Substitutions in a minibinder against a bacterial RNA pseudouridylate synthase

The target was a bacterial RNA pseudouridylate synthase, an enzyme that converts uridine in RNA to pseudouridine.

Target sequence: MINVLYEDNHVLCVEKPINIPVMEDDSHDMDLLTMCKEYLKEKYQKPGNVYCGLVHRLDRPVGGVMVFAKTSKAASRLSEAVRTHQLKKEYIAILDGIPIKKADTLEDYLSKDTRTNTVSVTDAKHGKKCHLSYEVIGQKSKQSLVHIVLGTGRSHQIRVQFASRKLPLIHDQRYNPHTTKGPIGLYAFRLTFPHPTLKTPIVVQATPSQSIWKEFEVNYDKL

Starting binder, 63 residues: SDADRIRGIAAELVRLAGQKDFAGMKKIINALSKDSQRKVKIELMKGDDDDMYAIKAFNLILQ

A model of the two together, with the target as the first chain:
Amino acid sequence: MINVLYEDNHVLCVEKPINIPVMEDDSHDMDLLTMCKEYLKEKYQKPGNVYCGLVHRLDRPVGGVMVFAKTSKAASRLSEAVRTHQLKKEYIAILDGIPIKKADTLEDYLSKDTRTNTVSVTDAKHGKKCHLSYEVIGQKSKQSLVHIVLGTGRSHQIRVQFASRKLPLIHDQRYNPHTTKGPIGLYAFRLTFPHPTLKTPIVVQATPSQSIWKEFEVNYDKL
Amino acid sequence: SDADRIRGIAAELVRLAGQKDFAGMKKIINALSKDSQRKVKIELMKGDDDDMYAIKAFNLILQ
Repeated sequence: MINVLYEDNHVLCVEKPINIPVMEDDSHDMDLLTMCKEYLKEKYQKPGNVYCGLVHRLDRPVGGVMVFAKTSKAASRLSEAVRTHQLKKEYIAILDGIPIKKADTLEDYLSKDTRTNTVSVTDAKHGKKCHLSYEVIGQKSKQSLVHIVLGTGRSHQIRVQFASRKLPLIHDQRYNPHTTKGPIGLYAFRLTFPHPTLKTPIVVQATPSQSIWKEFEVNYDKL
Repeated sequence: SDADRIRGIAAELVRLAGQKDFAGMKKIINALSKDSQRKVKIELMKGDDDDMYAIKAFNLILQ
């Protein structure tokens, strides 16, 4: 059963669980897109296949807010909004380290090795430009909590941009060399997007349930 | 290998999508078995948000 955060005739917003893919991958594990289709089929008692359009993604280990389109027209409009950077994507993250600057904008060029599914920082000749902004909103011991506004949506972007600065996310099994098992310290807590027909901004928010987040007192409404 | 073939097909579809050559994409996709179509779709998902347009075009062609 999926956690539905907002739904109307055009869009379905859900909380993606950690450690599942957004759509079928090489593992053939149950994916969120299939779960959304099953939800819509049951709710509306549809006898055949149901349409549910994937318009953006989160990495497998990452949980948080996602929007799906319920019609092909809504999918087209949301996909255009994604491509033209009209979605505001906000995350919280727990860094293994404390940034020197309390707030900053990180700009990098990223390349992906699809054979190994590994992203690295490179130069403008060999990579795609990316950026994000962050602000430190909490600190405990040698870890920090940051609020992130994502400027671009490159694969593994947040994870790699911080890891390349020796501030990897806690529990990041790919980019944190000192990691232990646990839920990754990254959560997509708020998504703002233009409604596909009304064009007004829709804001959808969720809070993470894992114990790693409870160690910080976060007032999500003040972010 | 088959994995190399699938990666090559996915890369070509991204290139054609960027050129808005949907007729070229359709020829390639329709020549694939259903199993290869599924594998190519999975490979396309390994891209970033800017590459989601290729997946959208792929799905529309199969529709």

The target site consisted mostly of loops: M23 with the acidic E24, D25 and D26, the stretch from Y51 to R57, and the segment from T152 to S155. Helical residues from S72 to R83 and the strand lysines K112 and K128 also contributed. All structures and binding effects described here were predicted by computation, and none was measured. Each variant was built on the incumbent, the best design up to that point, and compared with it.

1. The model suggested that D49E+K56T greatly enhanced recognition of the target. In binder helix 4, E49 kept the backbone hydrogen bond to target G153, but lost the salt bridge to target K89 and lay near the like-charged target D59. T56 gave up the lysine's packing against target S76, while binder G47 gained a backbone hydrogen bond to target R57. These contacts did not readily explain so large a gain. Both substitutions were carried forward.

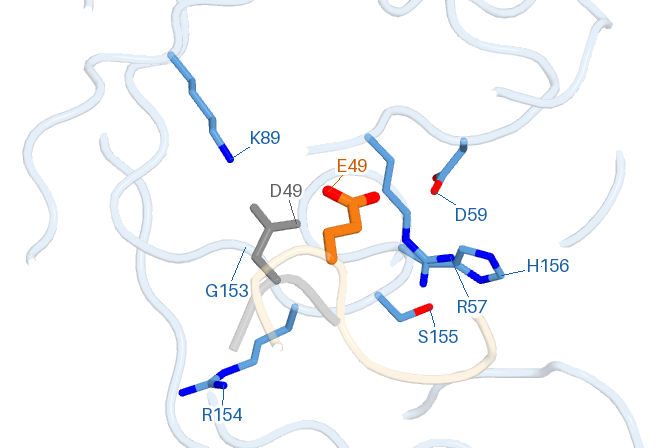
D49E, with the old side chain in gray, the new one in orange, and target residues including D59, K89 and G153 in blue. The close-ups each come from a single predicted structure, whose polar contacts are dashed; the text follows the consensus of the predictions, so the two can differ.

2. In the D35E mutant, predicted binding was preserved. Neither acid made a lasting target contact from this position in helix 3, so the extra methylene presumably had little to act on. The incumbent stayed.

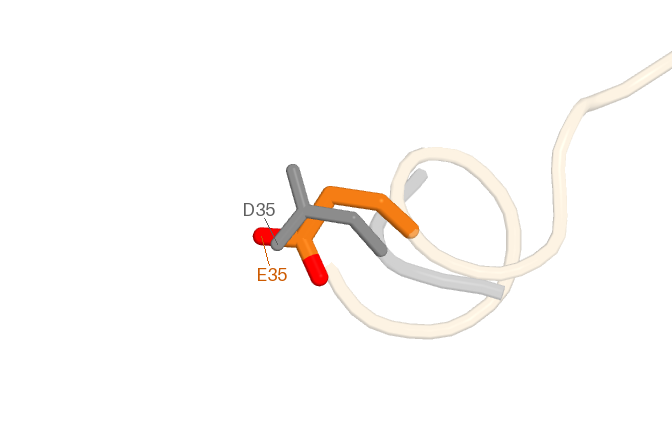
D35E, with no target residue near enough to be drawn.

3. The binder with M45G was expected to bind more avidly than the incumbent. The helix 3 methionine had rested against target M23 and L54, whereas glycine only grazed target M23 and R57. Binder K41 now reached target M23. Losing a hydrophobic side chain is usually costly, but here it may have let the helix settle more comfortably against the loops. G45 was kept.

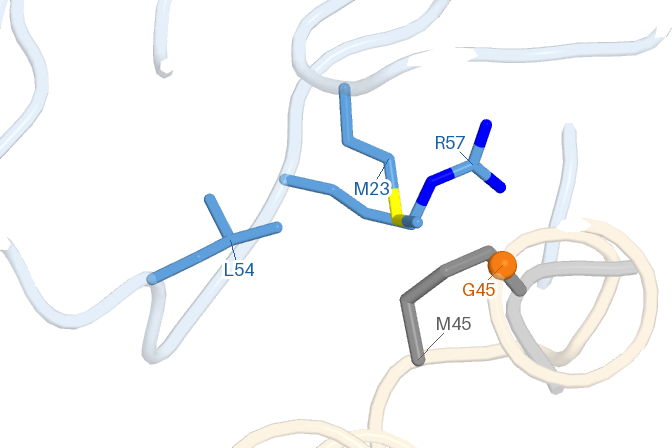
M45G beside target M23, L54 and R57.

4. With Y53H+Q63Y, interaction with the target was predicted to be favoured. Histidine in helix 4 lay against target R83, as tyrosine had. At the binder's C terminus, glutamine had only brushed target Y51, while Y63 spread across target N49, V50 and Y51. The broader aromatic surface offered a plausible explanation, although the substitutions were not tested apart. The pair was adopted.

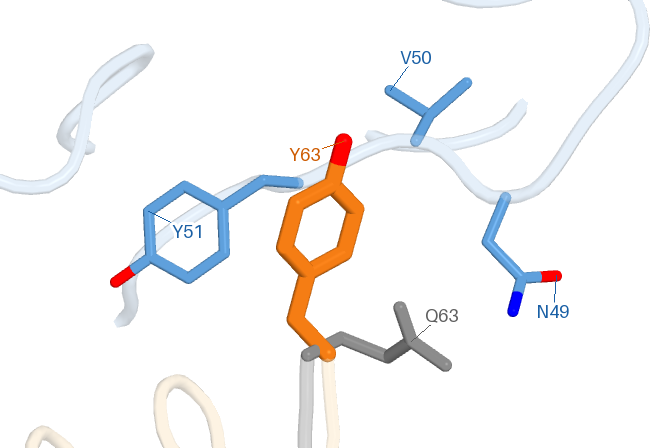
Q63Y beside target N49, V50 and Y51.

5. The model indicated that A23E+M52V had little effect on recognition. Binder position 23, in helix 2, stayed out of contact. Binder M52 had lain along target L54 through R57, and the shorter valine still reached target V55 and R57, apparently preserving enough hydrophobic packing. Neither substitution was kept.

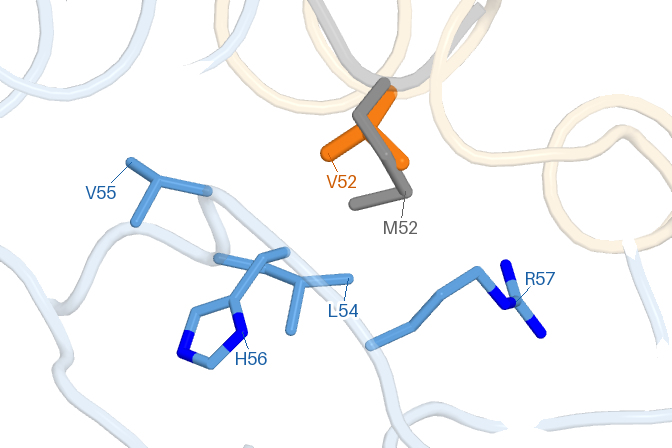
M52V with target L54, V55, H56 and R57.

6. For the D48Q+T56V mutant, computed binding was diminished. Binder D48, in the loop before helix 4, had formed salt bridges with target K128 and R154; neutral glutamine offered only a hydrogen bond to the backbone of target S155. Valine kept the packing that T56 had by now acquired against target A75 and S79, but lost its hydrogen bond to the target L54 backbone. Either polar loss could have mattered, and the incumbent stood.

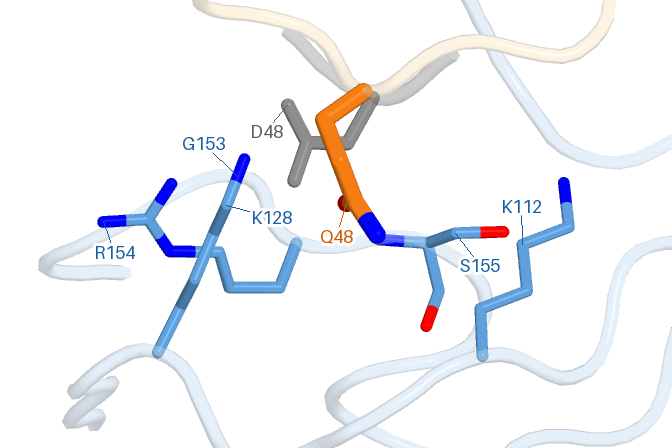
D48Q among target residues including K128, R154 and S155.

7. The binder with I42R+Y63Q was expected to bind far less avidly than the incumbent. In helix 3, I42 had packed along target E24, D25 and D26. Arginine formed a salt bridge with target D26, but binder R38 lost its hold on target E24 and H28. Meanwhile Q63 retained only target Y51 from the tyrosine's footprint. The new charge pair apparently could not offset these combined losses, and the variant was dropped.

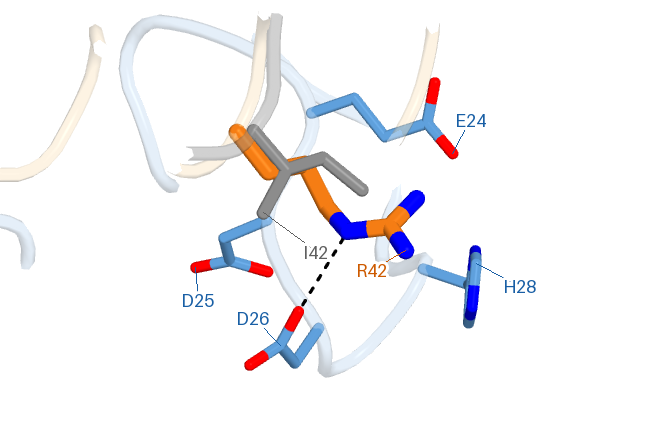
I42R beside target E24, D25, D26 and H28.

8. Under H53Y+I55L, the modelled interaction was favoured. The restored tyrosine kept contact with target R83, added packing against target S79 and hydrogen-bonded to target E80, probably thanks to its longer reach. Leucine, also in helix 4, met target M23 as isoleucine had, and binder E49 gained hydrogen bonds to target H85 and the G153 backbone. The credit could not be divided, and both substitutions entered the incumbent.

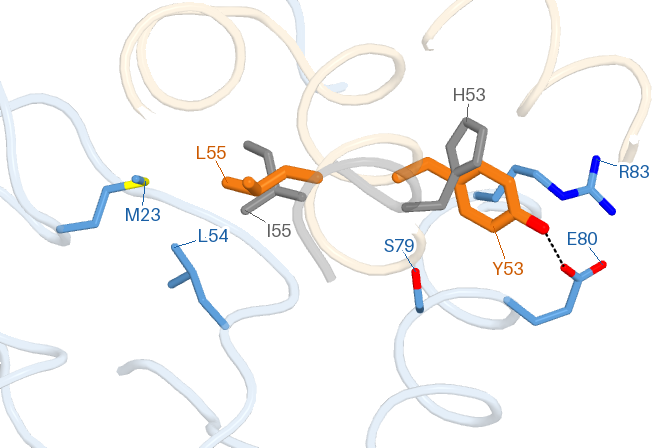
H53Y+I55L with target M23, L54, S79, E80 and R83.

9. The model suggested that T56V alone left recognition essentially unchanged. Valine lost the hydrogen bond to the target L54 backbone and packed against target V55 and S79 instead of A75 and S79. The hydroxyl thus looked dispensable, which pointed to D48Q as the likelier liability in variant 6, although the background had since changed. T56 remained.

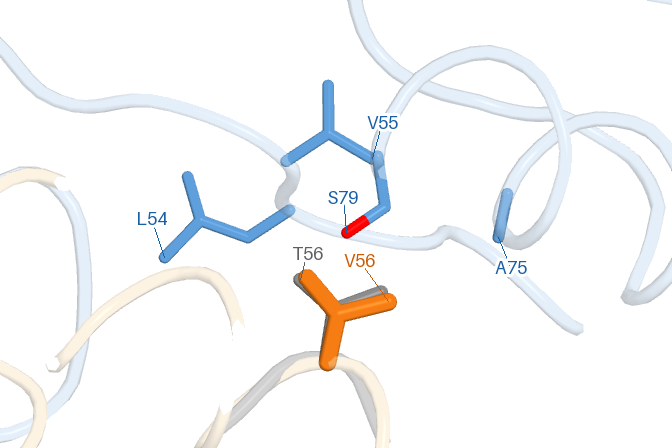
T56V near target L54, V55, A75 and S79.

10. In the M52G mutant, predicted binding was sharply diminished. Methionine had packed against target L54, H56 and R57; glycine made no persistent contact, and binder E49 also let go of target H85. Since valine had been tolerated, this position seemed to need some hydrophobic bulk, though glycine may also have destabilized helix 4. M52 was retained.

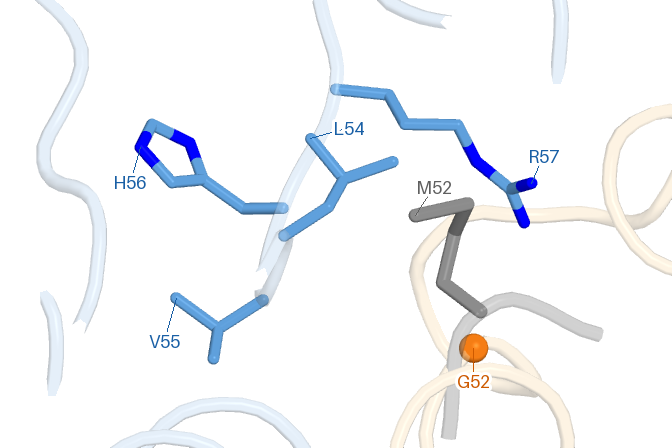
M52G opposite target L54, V55, H56 and R57.

11. The binder with R38K+L60E was expected to bind about as avidly as the incumbent. Lysine preserved the salt bridge from helix 3 to target E24. Late in helix 4, leucine had rested on target S72 and S76, whereas glutamate packed against and hydrogen-bonded to target Y51 and S72. This hydroxyl-rich patch seemed to accept either kind of partner. The incumbent was unchanged.

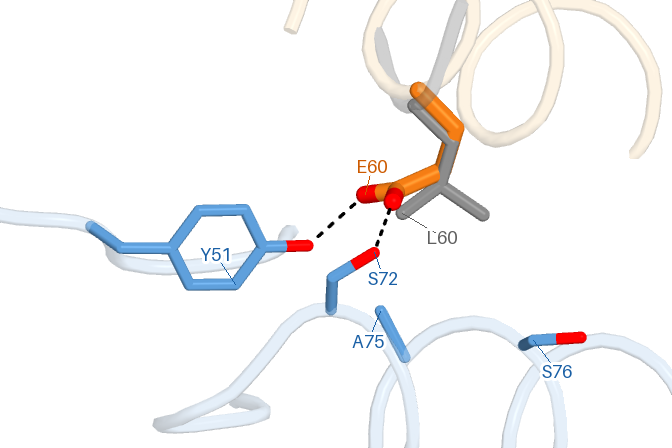
L60E with target Y51, S72, A75 and S76.

12. With K41R+K46Y, the interaction was predicted to be largely unaffected. Either basic residue at binder position 41 merely skimmed target M23. At the end of helix 3, Y46 replaced the salt bridge to target D26 with hydrogen bonds and packed against target D25, apparently an even trade. Its backbone hydrogen bond to target K112 survived. Neither substitution was adopted.

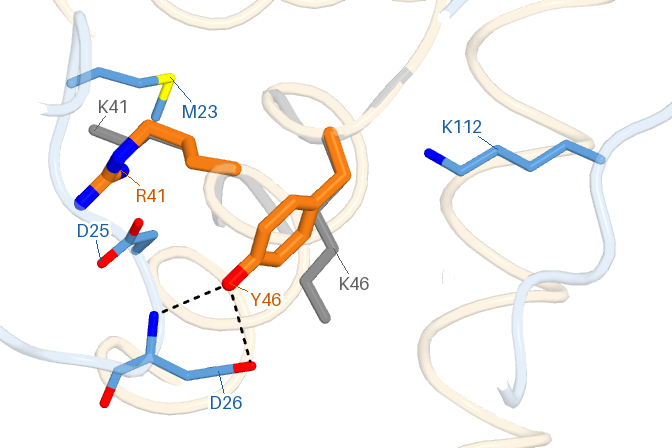
K41R+K46Y with target M23, D25, D26 and K112.

13. The model suggested that D48L+D50L severely hindered recognition. Both aspartates, around the start of helix 4, had formed salt bridges with target K128 and R154. L48 made only glancing contact with target M23, L54 and R57, L50 scarcely reached target K128, and the binder shifted on the target. Charge pairing with this basic patch had probably helped to position it. The aspartates stayed.

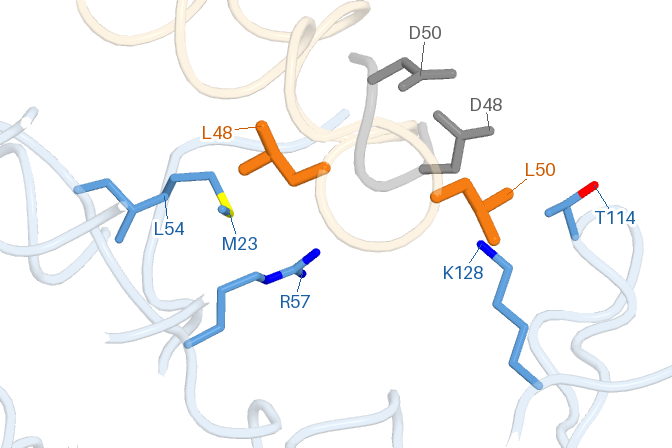
D48L+D50L, with the old binder laid onto the new pose, near target M23, L54, R57, T114 and K128.

14. For the A23E+E49D mutant, computed binding was preserved. Binder position 23 again had no stable partner. D49 lost the contacts with target H85 and R154, but recovered the salt bridge to target K89 and kept the backbone hydrogen bond to target G153. Either acid seemed to serve, hinting that K56T had mattered more in variant 1, albeit in a different background. The incumbent held.

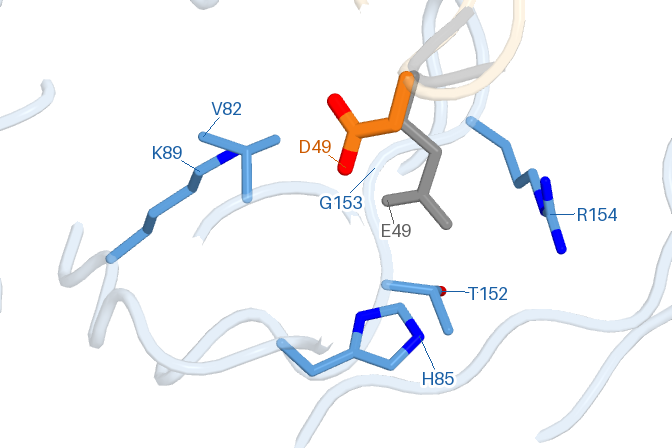
E49D among target residues including H85, K89, G153 and R154.

15. The binder with I42F+G47Y was expected to bind much less avidly than the incumbent. Phenylalanine covered target E24 and D25, as isoleucine had, and also reached target D26. Y47, in the loop where glycine had lightly touched target R57 and S155, made a backbone hydrogen bond to that arginine. However, the binder moved, separating its K46 from target D26 and its E49 from target H85. Extra bulk at either position may have forced the shift, and the pair was discarded.

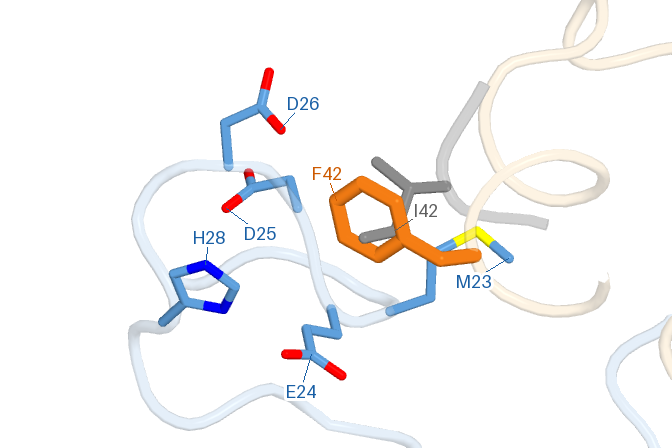
I42F beside target M23, E24, D25, D26 and H28.

16. Under K46A+Y53L, the modelled interaction was about the same. Alanine lost the salt bridge to target D26 but kept the backbone hydrogen bond to target K112, which requires no particular side chain. Leucine gave up the hydrogen bond to target E80 while packing against target S79, V82 and R83, so nonpolar contact appeared sufficient there. Neither substitution was carried forward.

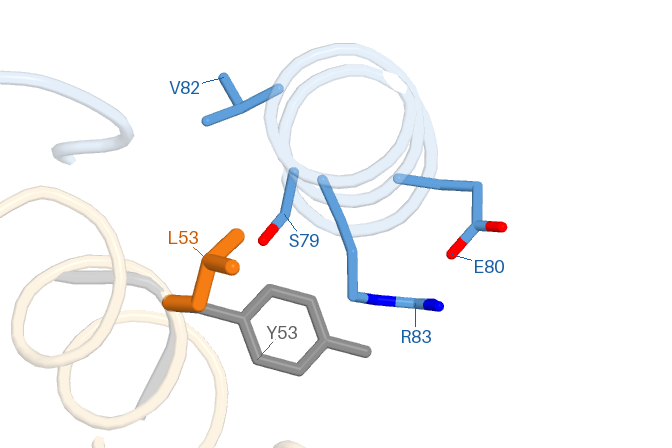
Y53L with target S79, E80, V82 and R83.

17. The model indicated that G45W+D48Q strongly hindered recognition. Where glycine had made a backbone hydrogen bond to target R57, tryptophan packed against target V22, M23, L54 and R57. Q48 lost the salt bridges to target K128 and R154, and the binder took up a different pose. Both added bulk and lost charge were plausible causes, given variants 3 and 6. The incumbent was retained.

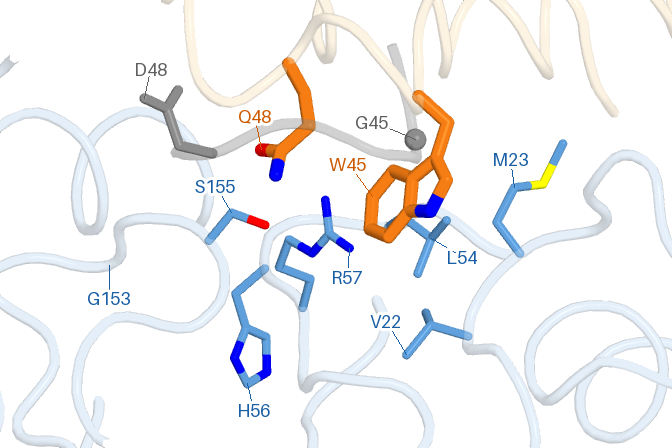
G45W+D48Q with target residues including V22, M23, L54 and R57.

The best design overall was variant 8, which carried M45G+D49E+I55L+K56T+Q63Y and was predicted to bind far better than the start, with a confidently modelled interface.

Final binder: SDADRIRGIAAELVRLAGQKDFAGMKKIINALSKDSQRKVKIELGKGDEDDMYALTAFNLILY

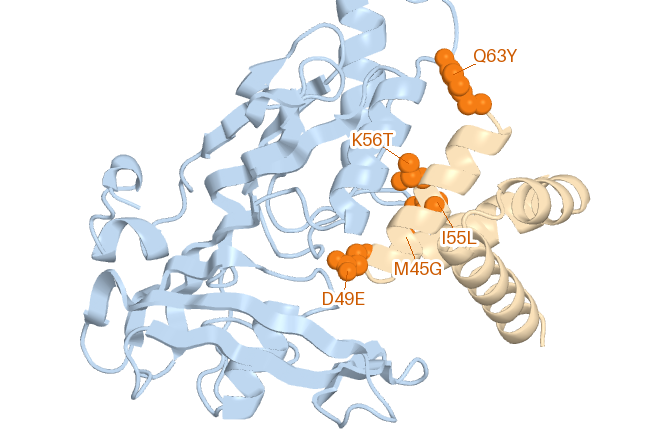
The final complex, with the target in pale blue, the binder in pale orange and the side chains that differ from the start as orange spheres.

Taken together, the predictions favoured acids at binder positions 48 and 50, facing target K128 and R154, and a hydrophobic side chain at 52, either methionine or valine, against the target loop from L54 to R57. Around that core, the favoured binders had glycine at 45, either acid at 49, and a small branched residue at 56. Isoleucine at 42, leucine at 55 and tyrosine at 63 also belonged to the preferred arrangement, though the evidence came only from paired substitutions. Binder positions 38, 41, 46, 53 and 60 tolerated the alternatives tried.

The predictions argued against neutralizing the aspartates at 48 and 50 or removing the side chain at 52. They also disfavoured variants with large residues at 42, 45 or 47, where new local contacts came with lost interactions elsewhere or a displaced binder.